# Editing a minibinder against Csm2

The target was the CRISPR system Cms protein Csm2 from Clostridium, possibly a single domain of it: MYNNNRCYDNKKKYNDTKPENRKQTNDNSEKYFRNIILRVTSLTEEYDNYIDECKKYAKYLRNEKLTTSQIRKIYSDIMNAETAIELKKLRPRLAYIIGKNENNRAKYAIRSLINILDKGIEMLNVNDNDNKEEIKSLKEFMETIVAYRKYYGDDK

The starting design was a 64-residue minibinder: DIDKLHEEVVRALEYVVARAKKGQEEGRKYIASVRSKWKSMDEPEKNQSLALLVQRILRILRRQ

Predicted complex (target, then binder):
């Protein structure tokens, strides 16, 4: 009785509401931005693609219920920091934001954005006096994500 | 082989830092930091680190 030849095991359309599907889509964006977040200011031919990826990511953040108010609070903290050590001092506060929003509807969006930022900050060296472009890149990333998050709005 | 490329780029940066008119100590500290973190980086982070190493070489050379 050897009956594993059923063709009816055709690939079913997977449920888009599964948390794993949301996490998998987000993982591709996180990998892309972990590669680029400290070198935005040096992009030339890749810049248009970077902008397209920022738009996709901001749409994902909107769809995962991150509000414009929530993203602006993170943005404000990032923009107020001017040095690598000031950015590194934000890492505990960013972790606190993840923890306090564990039951928030936007928890996946918050965790995703903060993980990208935290990994970028982690790569900075506090004793490095030649890191102005890296810091500027991280700020430009945050500005761009905020801009496109507002572009999509809450009711588009 | 990304590990072999890393060593080659780090050696190039060491060479440039050693001959720089300014910032030799900061450059050596940067290199040491990258070396200590390299094995714990995932693939996207390793690729960014390589790009940043190259950019630093170019910035130092432009200052000379």
């Amino acid at each position: 009785m050897y009956n594993n030849n059923r063709c009816y095991d055709n690939k079913k359309k997977y449920n888009d509401t599964k948390p794993e599907n949301r996490k998998q889509t987000n993982d591709n964006s996180e990998k892309y931005f972990r590669n680029i977040i400290l070198r935005v200011t040096s992009l030339t031919e890749e810049y248009d693609n970077y902008i397209d990826e920022c738009k996709k990511y901001a749409k994902y953040l909107r769809n995962e219920k991150l509000t414009t108010s929530q993203i602006r609070k993170i943005y404000s903290d990032i923009m107020n920091a001017e040095t690598a050590i000031e950015l590194k001092k934000l890492r505990p506060r960013l972790a606190y934001i993840i923890g306090k929003n564990e039951n928030n509807r936007a928890k996946y969006a918050i965790r995703s954005l903060i993980n990208i930022l935290d990994k970028g900050i982690e790569m900075l060296n506090v004793n490095d006096n030649d890191n102005k472009e890296e810091i500027k890149s991280l700020k430009e990333f945050m500005e761009t994500i905020v801009a496109y998050r507002k572009y999509y709005g809450d009711d588009k | 082989d990304i590990d072999k490329l890393h060593e080659e780029v780090v050696r190039a940066l060491e060479y440039v830092v050693a001959r720089a008119k300014k910032g030799q100590e900061e450059g050596r500290k940067y290199i040491a930091s990258v070396r200590s973190k390299w094995k714990s980086m995932d693939e996207p982070e390793k690729n960014q680190s390589l790009a940043l190493l190259v950019q630093r070489i170019l910035r130092i050379l432009r200052r000379q």

All structures and binding outcomes here were computed, and none was tested experimentally.

The site on Csm2 included a stretch from Lys31 to Ser42 and another from Lys119 to Glu134, each part helix and part loop. The first offered the basic Arg34 and the hydrophobic Leu38, while the second held the acidic Asp128, Asp130 and Glu134. The binder faced them with its second and third helices and the connecting loop. Each round edited the current lead, initially the starting design, and was judged against it.

## Round 1

When it came to changing proline 44 to tyrosine and asparagine 47 to phenylalanine, predicted binding got much worse. In helix 3, Pro44 had rested against the target's Lys31, Arg34 and Asn35, and Asn47 had grazed Asn35. The variant could not be placed reliably on the target. Two aromatic rings may have crowded this spot, though neither was tested alone. The starting design stayed the current lead.

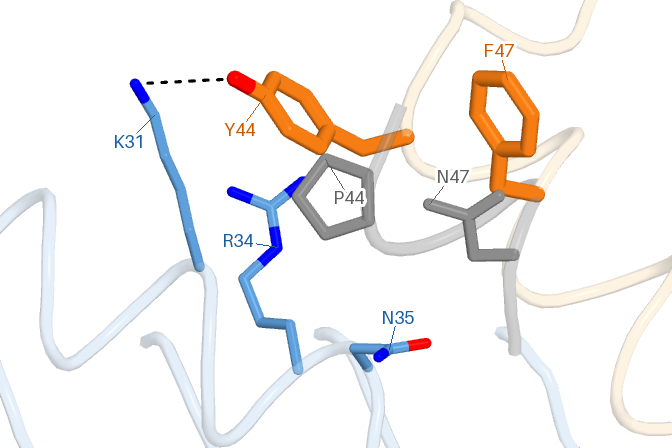
Proline 44 to tyrosine and asparagine 47 to phenylalanine beside Lys31, Arg34 and Asn35, with old side chains gray, new ones orange and target residues blue. Each close-up shows one of several predicted models, with close polar atoms joined by dashes; the description keeps to bonds found in a majority of the models.

## Round 2

What changing glutamate 26 to serine and proline 44 to valine did to predicted binding was strengthen it. Like the glutamate, Ser26 in helix 2 lay against the target's Asn129, but it now hydrogen-bonded to that residue's backbone. Val44 kept the proline's partners. Removing a negative charge near an acidic loop may have helped, as may keeping position 44 compact. Both edits were carried forward.

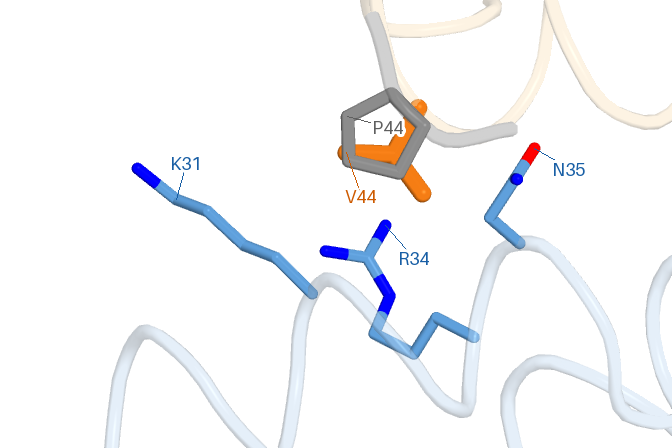
Proline 44 to valine, with the target's Lys31, Arg34 and Asn35.

## Round 3

As far as predicted binding went, lysine 29 to alanine was beneficial. The lysine, in helix 2, had no persistent partner, and the alanine only brushed the target's Asn127. Such a faint contact hardly explains the gain, though alanine may have steadied the helix. This became the current lead.

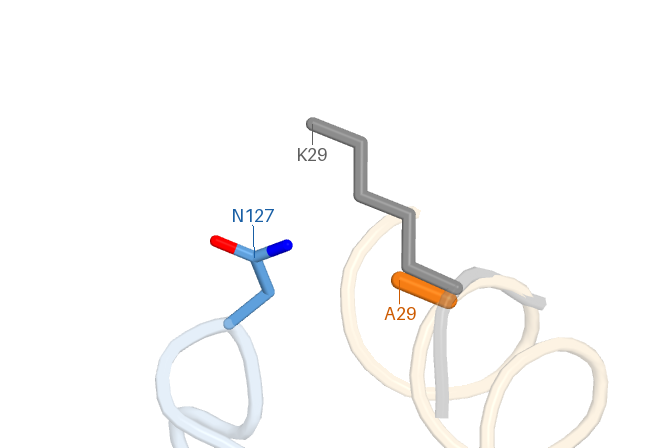
Lysine 29 to alanine, with the target's Asn127.

## Round 4

With glycine 27 changed to glutamine and glutamate 45 to aspartate, modelled binding got better. Gln27 reached from helix 2 to hydrogen-bond with the target's Asp130, where glycine had offered nothing. In helix 3, the shorter Asp45 kept the salt bridge to the target's Arg34 and the contact with Met123, added a bridge to Lys119, and no longer sat near the negative Glu122. Either edit could account for the gain, and both were kept.

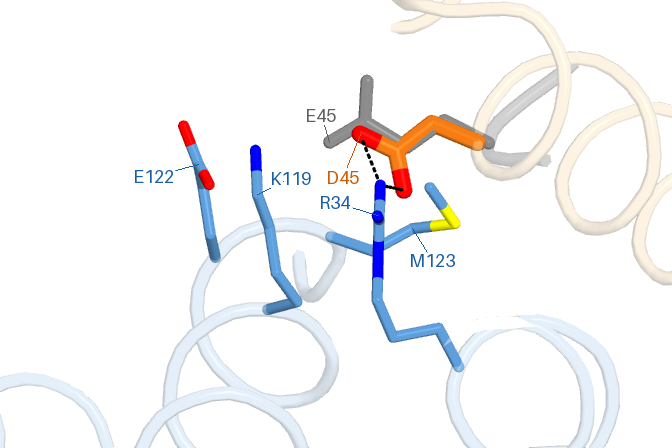
Glutamate 45 to aspartate, with the target's Arg34, Lys119, Glu122 and Met123.

## Round 5

The effect of changing asparagine 47 to glutamine and arginine 63 to tyrosine was to weaken predicted binding. Gln47 merely skimmed the target's Asn35, as before. At the end of helix 3, however, the uncharged Tyr63 gave up the arginine's salt bridge to the target's Asp130, which seems the likelier cost. The binder's Gln48 also slipped off the target's Leu38. Neither edit was kept.

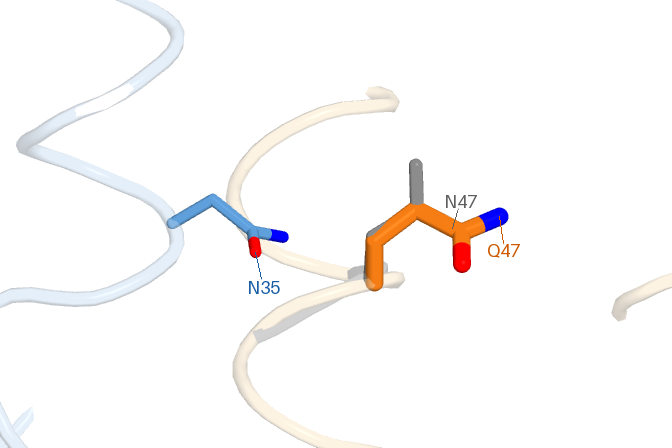
Asparagine 47 to glutamine, with the target's Asn35.

## Round 6

For predicted binding, the combination of serine 33 to asparagine, glutamine 55 to leucine and leucine 58 to lysine was beneficial. Asn33 in helix 2 and Leu55 in helix 3 traded hydrogen bonds for packing against the same target residues, Asn125 and Ser42 respectively. Position 58 stayed clear of the target, although a lysine would add favorable charge to a helix facing acidic residues. The contacts singled out no cause. All three edits entered the current lead.

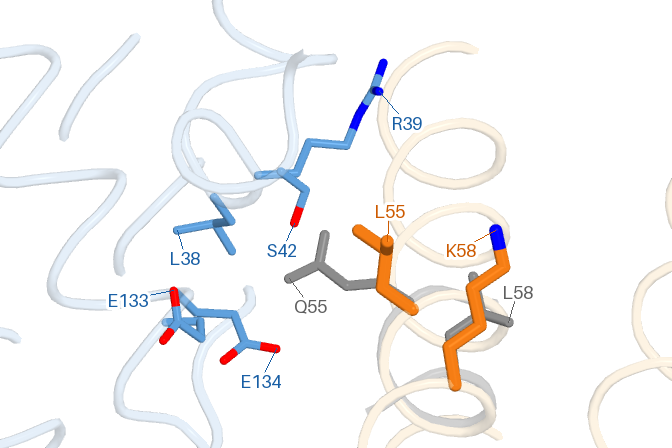
Glutamine 55 to leucine and leucine 58 to lysine, with the target's Leu38, Arg39, Ser42, Glu133 and Glu134.

## Round 7

When it came to tyrosine 30 to arginine, alanine 51 to glutamate and arginine 63 to tyrosine, predicted binding fell sharply. Arg30 in helix 2 exchanged the tyrosine's packing against the target's Asp128 for a salt bridge to Glu134. The binder's Arg59 lost its own bridge there, perhaps through competition. Glu51 lay against the target's Arg39, as alanine had, without forming a salt bridge, and Tyr63 again let go of Asp130. The edits were discarded.

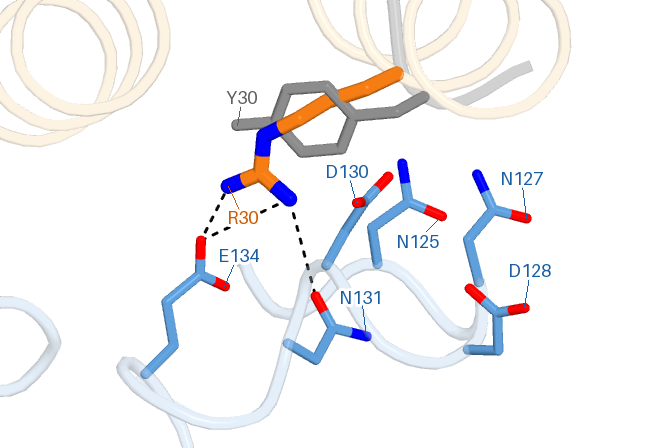
Tyrosine 30 to arginine, with the target's Asn125, Asp128, Asp130 and Glu134.

## Round 8

What glutamine 27 to phenylalanine, aspartate 42 to glutamate and glutamine 48 to arginine did to modelled binding was weaken it greatly. Phe27 could not hydrogen-bond to the target's Asp130, while Glu42, in the binder's loop, preserved the bridge to Arg34. Gln48 in helix 3 had bonded to the target backbone at Arg34, Ile37 and Leu38. Arginine kept Arg34 but abandoned the others for the backbone of Lys119, suggesting it was too long for that niche. The binder's Ser26 and Tyr30 also lost contacts, and the current lead stood.

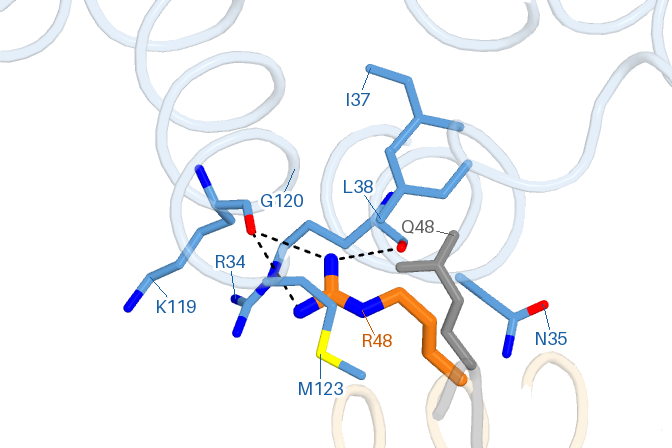
Glutamine 48 to arginine, with the target's Arg34, Asn35, Ile37, Leu38, Lys119 and Met123.

## Round 9

As far as predicted binding went, leucine 52 to isoleucine, leucine 55 to lysine and arginine 59 to histidine were together highly detrimental. These helix 3 residues had respectively touched the target's Leu38, touched Ser42, and formed salt bridges to Asp130 and Glu134. No dependable arrangement of the complex emerged. Histidine is short and mostly neutral, and isoleucine branches close to the backbone, so both charge pairing and fit may have suffered. Nothing was carried forward.

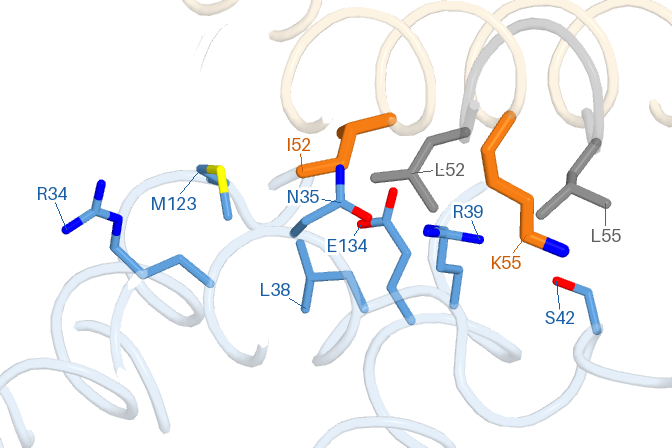
Leucine 55 to lysine and leucine 52 to isoleucine, with the target's Leu38, Arg39, Ser42 and Glu134.

## Round 10

With aspartate 42 changed to asparagine, aspartate 45 to glutamine and leucine 52 to valine, predicted binding got far worse. The binder's position on the target again became uncertain. The amides removed the charges that had paired with the target's Arg34 and Lys119, and valine shortened the side chain that met Leu38. Any of these could have mattered, and all were dropped.

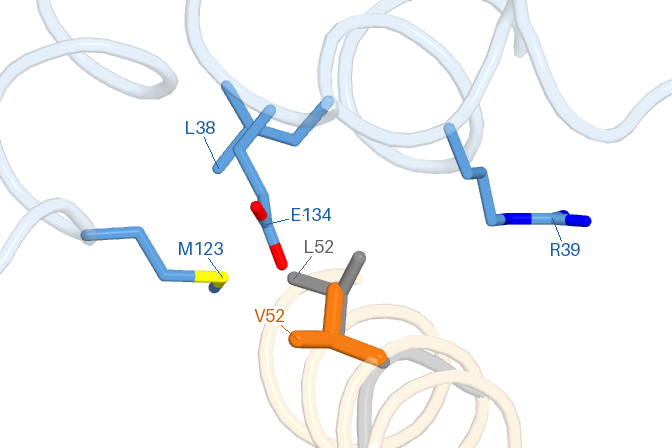
Leucine 52 to valine, laid onto the earlier design's pose, with the target's Leu38, Arg39, Met123 and Glu134.

## Round 11

What glutamine 48 to isoleucine did to predicted binding was weaken it. Isoleucine still nestled against the target's Asn35 and Met123, but it lost touch with Leu38 and, lacking an amide, made none of the glutamine's backbone hydrogen bonds. As a lone edit, it gave good grounds to infer that this position needs polar bonding as well as packing. Gln48 was retained.

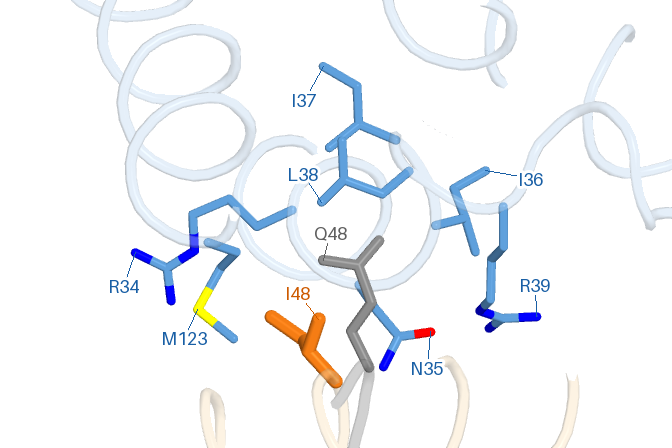
Glutamine 48 to isoleucine, with the target's Arg34, Asn35, Ile37, Leu38 and Met123.

## Round 12

For modelled binding, valine 34 to alanine with asparagine 47 to glutamate was roughly neutral. Position 34 in the binder's helix 2 engaged the target in neither form. Glu47 gained a hydrogen bond to the target's Asn35, but the binder's Arg59 lost its salt bridge to Asp130, so the changes may have cancelled. The current lead was unchanged.

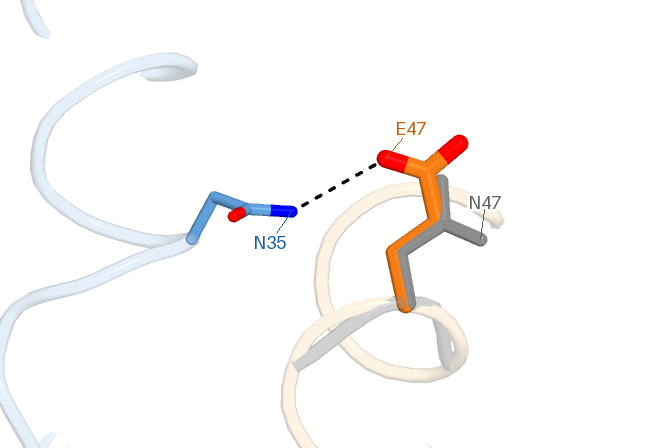
Asparagine 47 to glutamate, with the target's Asn35.

## Round 13

When it came to isoleucine 60 to histidine and arginine 63 to tyrosine, predicted binding got worse. Ile60 in helix 3 had lightly touched the target's Asp130 and Arg63 had bridged to it, whereas neither replacement engaged the target. The binder's Gln27 also left Asp130 for Asn129. A looser hold on that aspartate probably contributed, though Tyr63 had again come with another edit. Both were set aside.

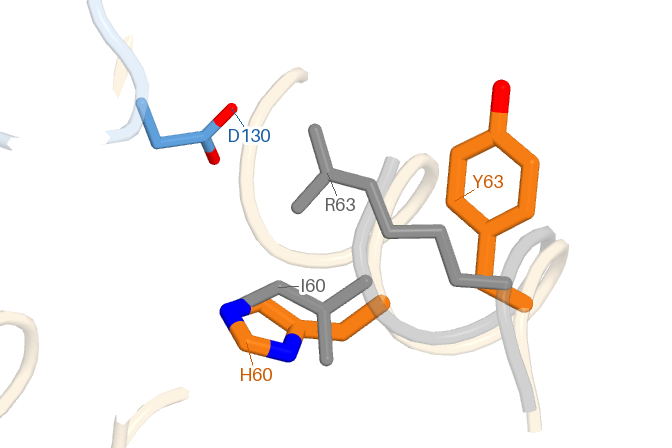
Arginine 63 to tyrosine and isoleucine 60 to histidine, with the target's Asp130.

## Round 14

Changing arginine 59 to lysine left predicted binding about as it was. Lysine kept the salt bridge and backbone hydrogen bond to the target's Asp130, but lost the bridge to Glu134. This suggested that a long, positive side chain reaching Asp130 was enough here. The current lead kept its arginine.

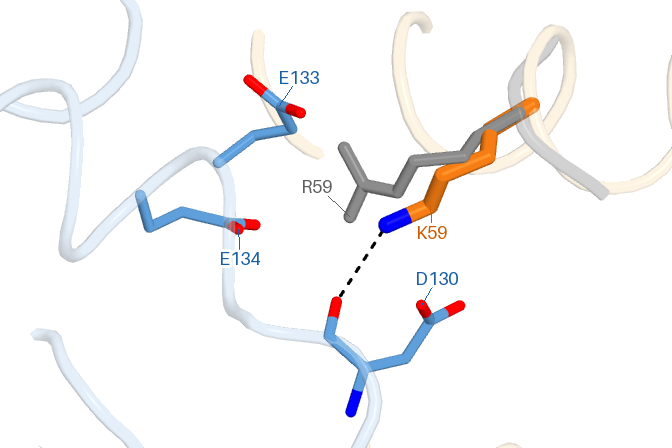
Arginine 59 to lysine, with the target's Asp130, Glu133 and Glu134.

## Round 15

As far as predicted binding went, arginine 56 to glutamate with arginine 63 to lysine was severely detrimental. From helix 3, Arg56 had formed salt bridges to the target's Asp128, Asp130 and Glu134. Glutamate lost them and put a negative charge beside Asp130, making repulsion the likely main cause. Lys63 also failed to hold Asp130, and the binder's Ser26 came away from Asn129. Neither edit was adopted.

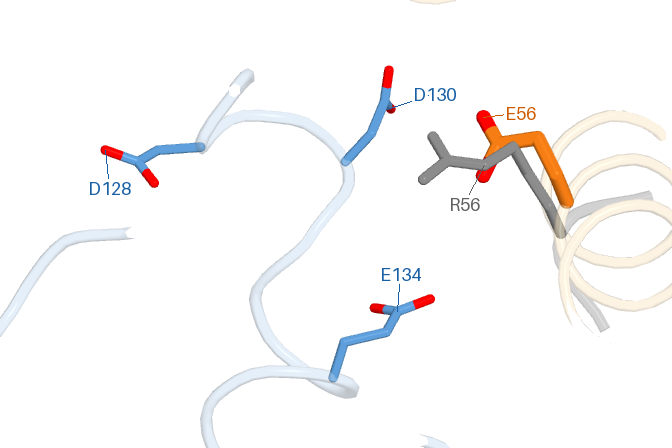
Arginine 56 to glutamate, with the target's Asp128, Asp130 and Glu134.

## Round 16

With arginine 59 changed to asparagine and isoleucine 60 to valine, modelled binding got worse. Neither shorter side chain kept hold of the target, and the binder's Arg56 lost its packing and backbone bond to the target's Asp130. Since lysine had been tolerated at 59, the loss of charge and reach there was a plausible explanation, though valine may have contributed. The edits were not kept.

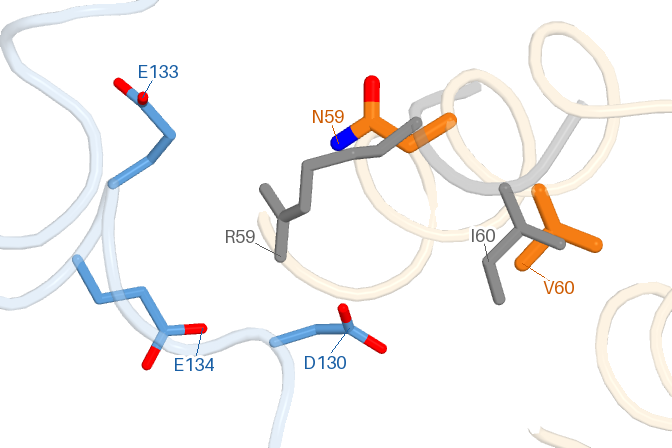
Arginine 59 to asparagine and isoleucine 60 to valine, with the target's Asp130, Glu133 and Glu134.

## What Csm2 wants from a binder

The best design came from round 6 and carried the edits of rounds 2, 3, 4 and 6. Its interface was modelled with confidence, and its predicted binding was far better than at the start.

Its sequence was: DIDKLHEEVVRALEYVVARAKKGQESQRAYIANVRSKWKSMDEVDKNQSLALLVLRIKRILRRQ

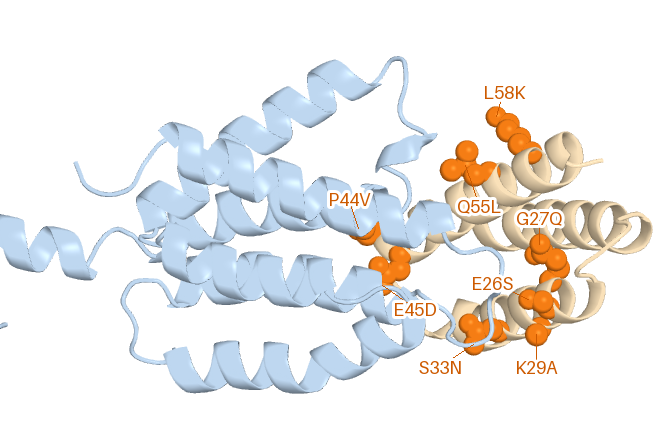
The final complex, with the target pale blue, the binder pale orange and side chains that differ from the start as orange spheres.

The predictions favored a binder that matched the site's charges. Positive side chains faced the target's Asp128, Asp130 and Glu134: arginine at binder positions 56 and 63, and arginine or lysine at 59. Aspartates at binder positions 42 and 45 met the target's Arg34, with the latter also reaching Lys119.

Between these groups, the models favored glutamine at 48 to bond with the target backbone, flanked by a compact valine at 44, alanine at 51 and leucines at 52 and 55. On helix 2 they favored alanine at 29, with Ser26, Gln27, Tyr30 and Asn33 lining the target's loop from Asn125 to Asp130.

The predictions argued against replacing Gln48 with isoleucine. On the less certain evidence of combined edits, they also argued against arginine at 48, an acid at 56, uncharged residues at 59 or 63, neutralizing both aspartates, branched substitutes for Leu52, and aromatic rings at 44 and 47 together.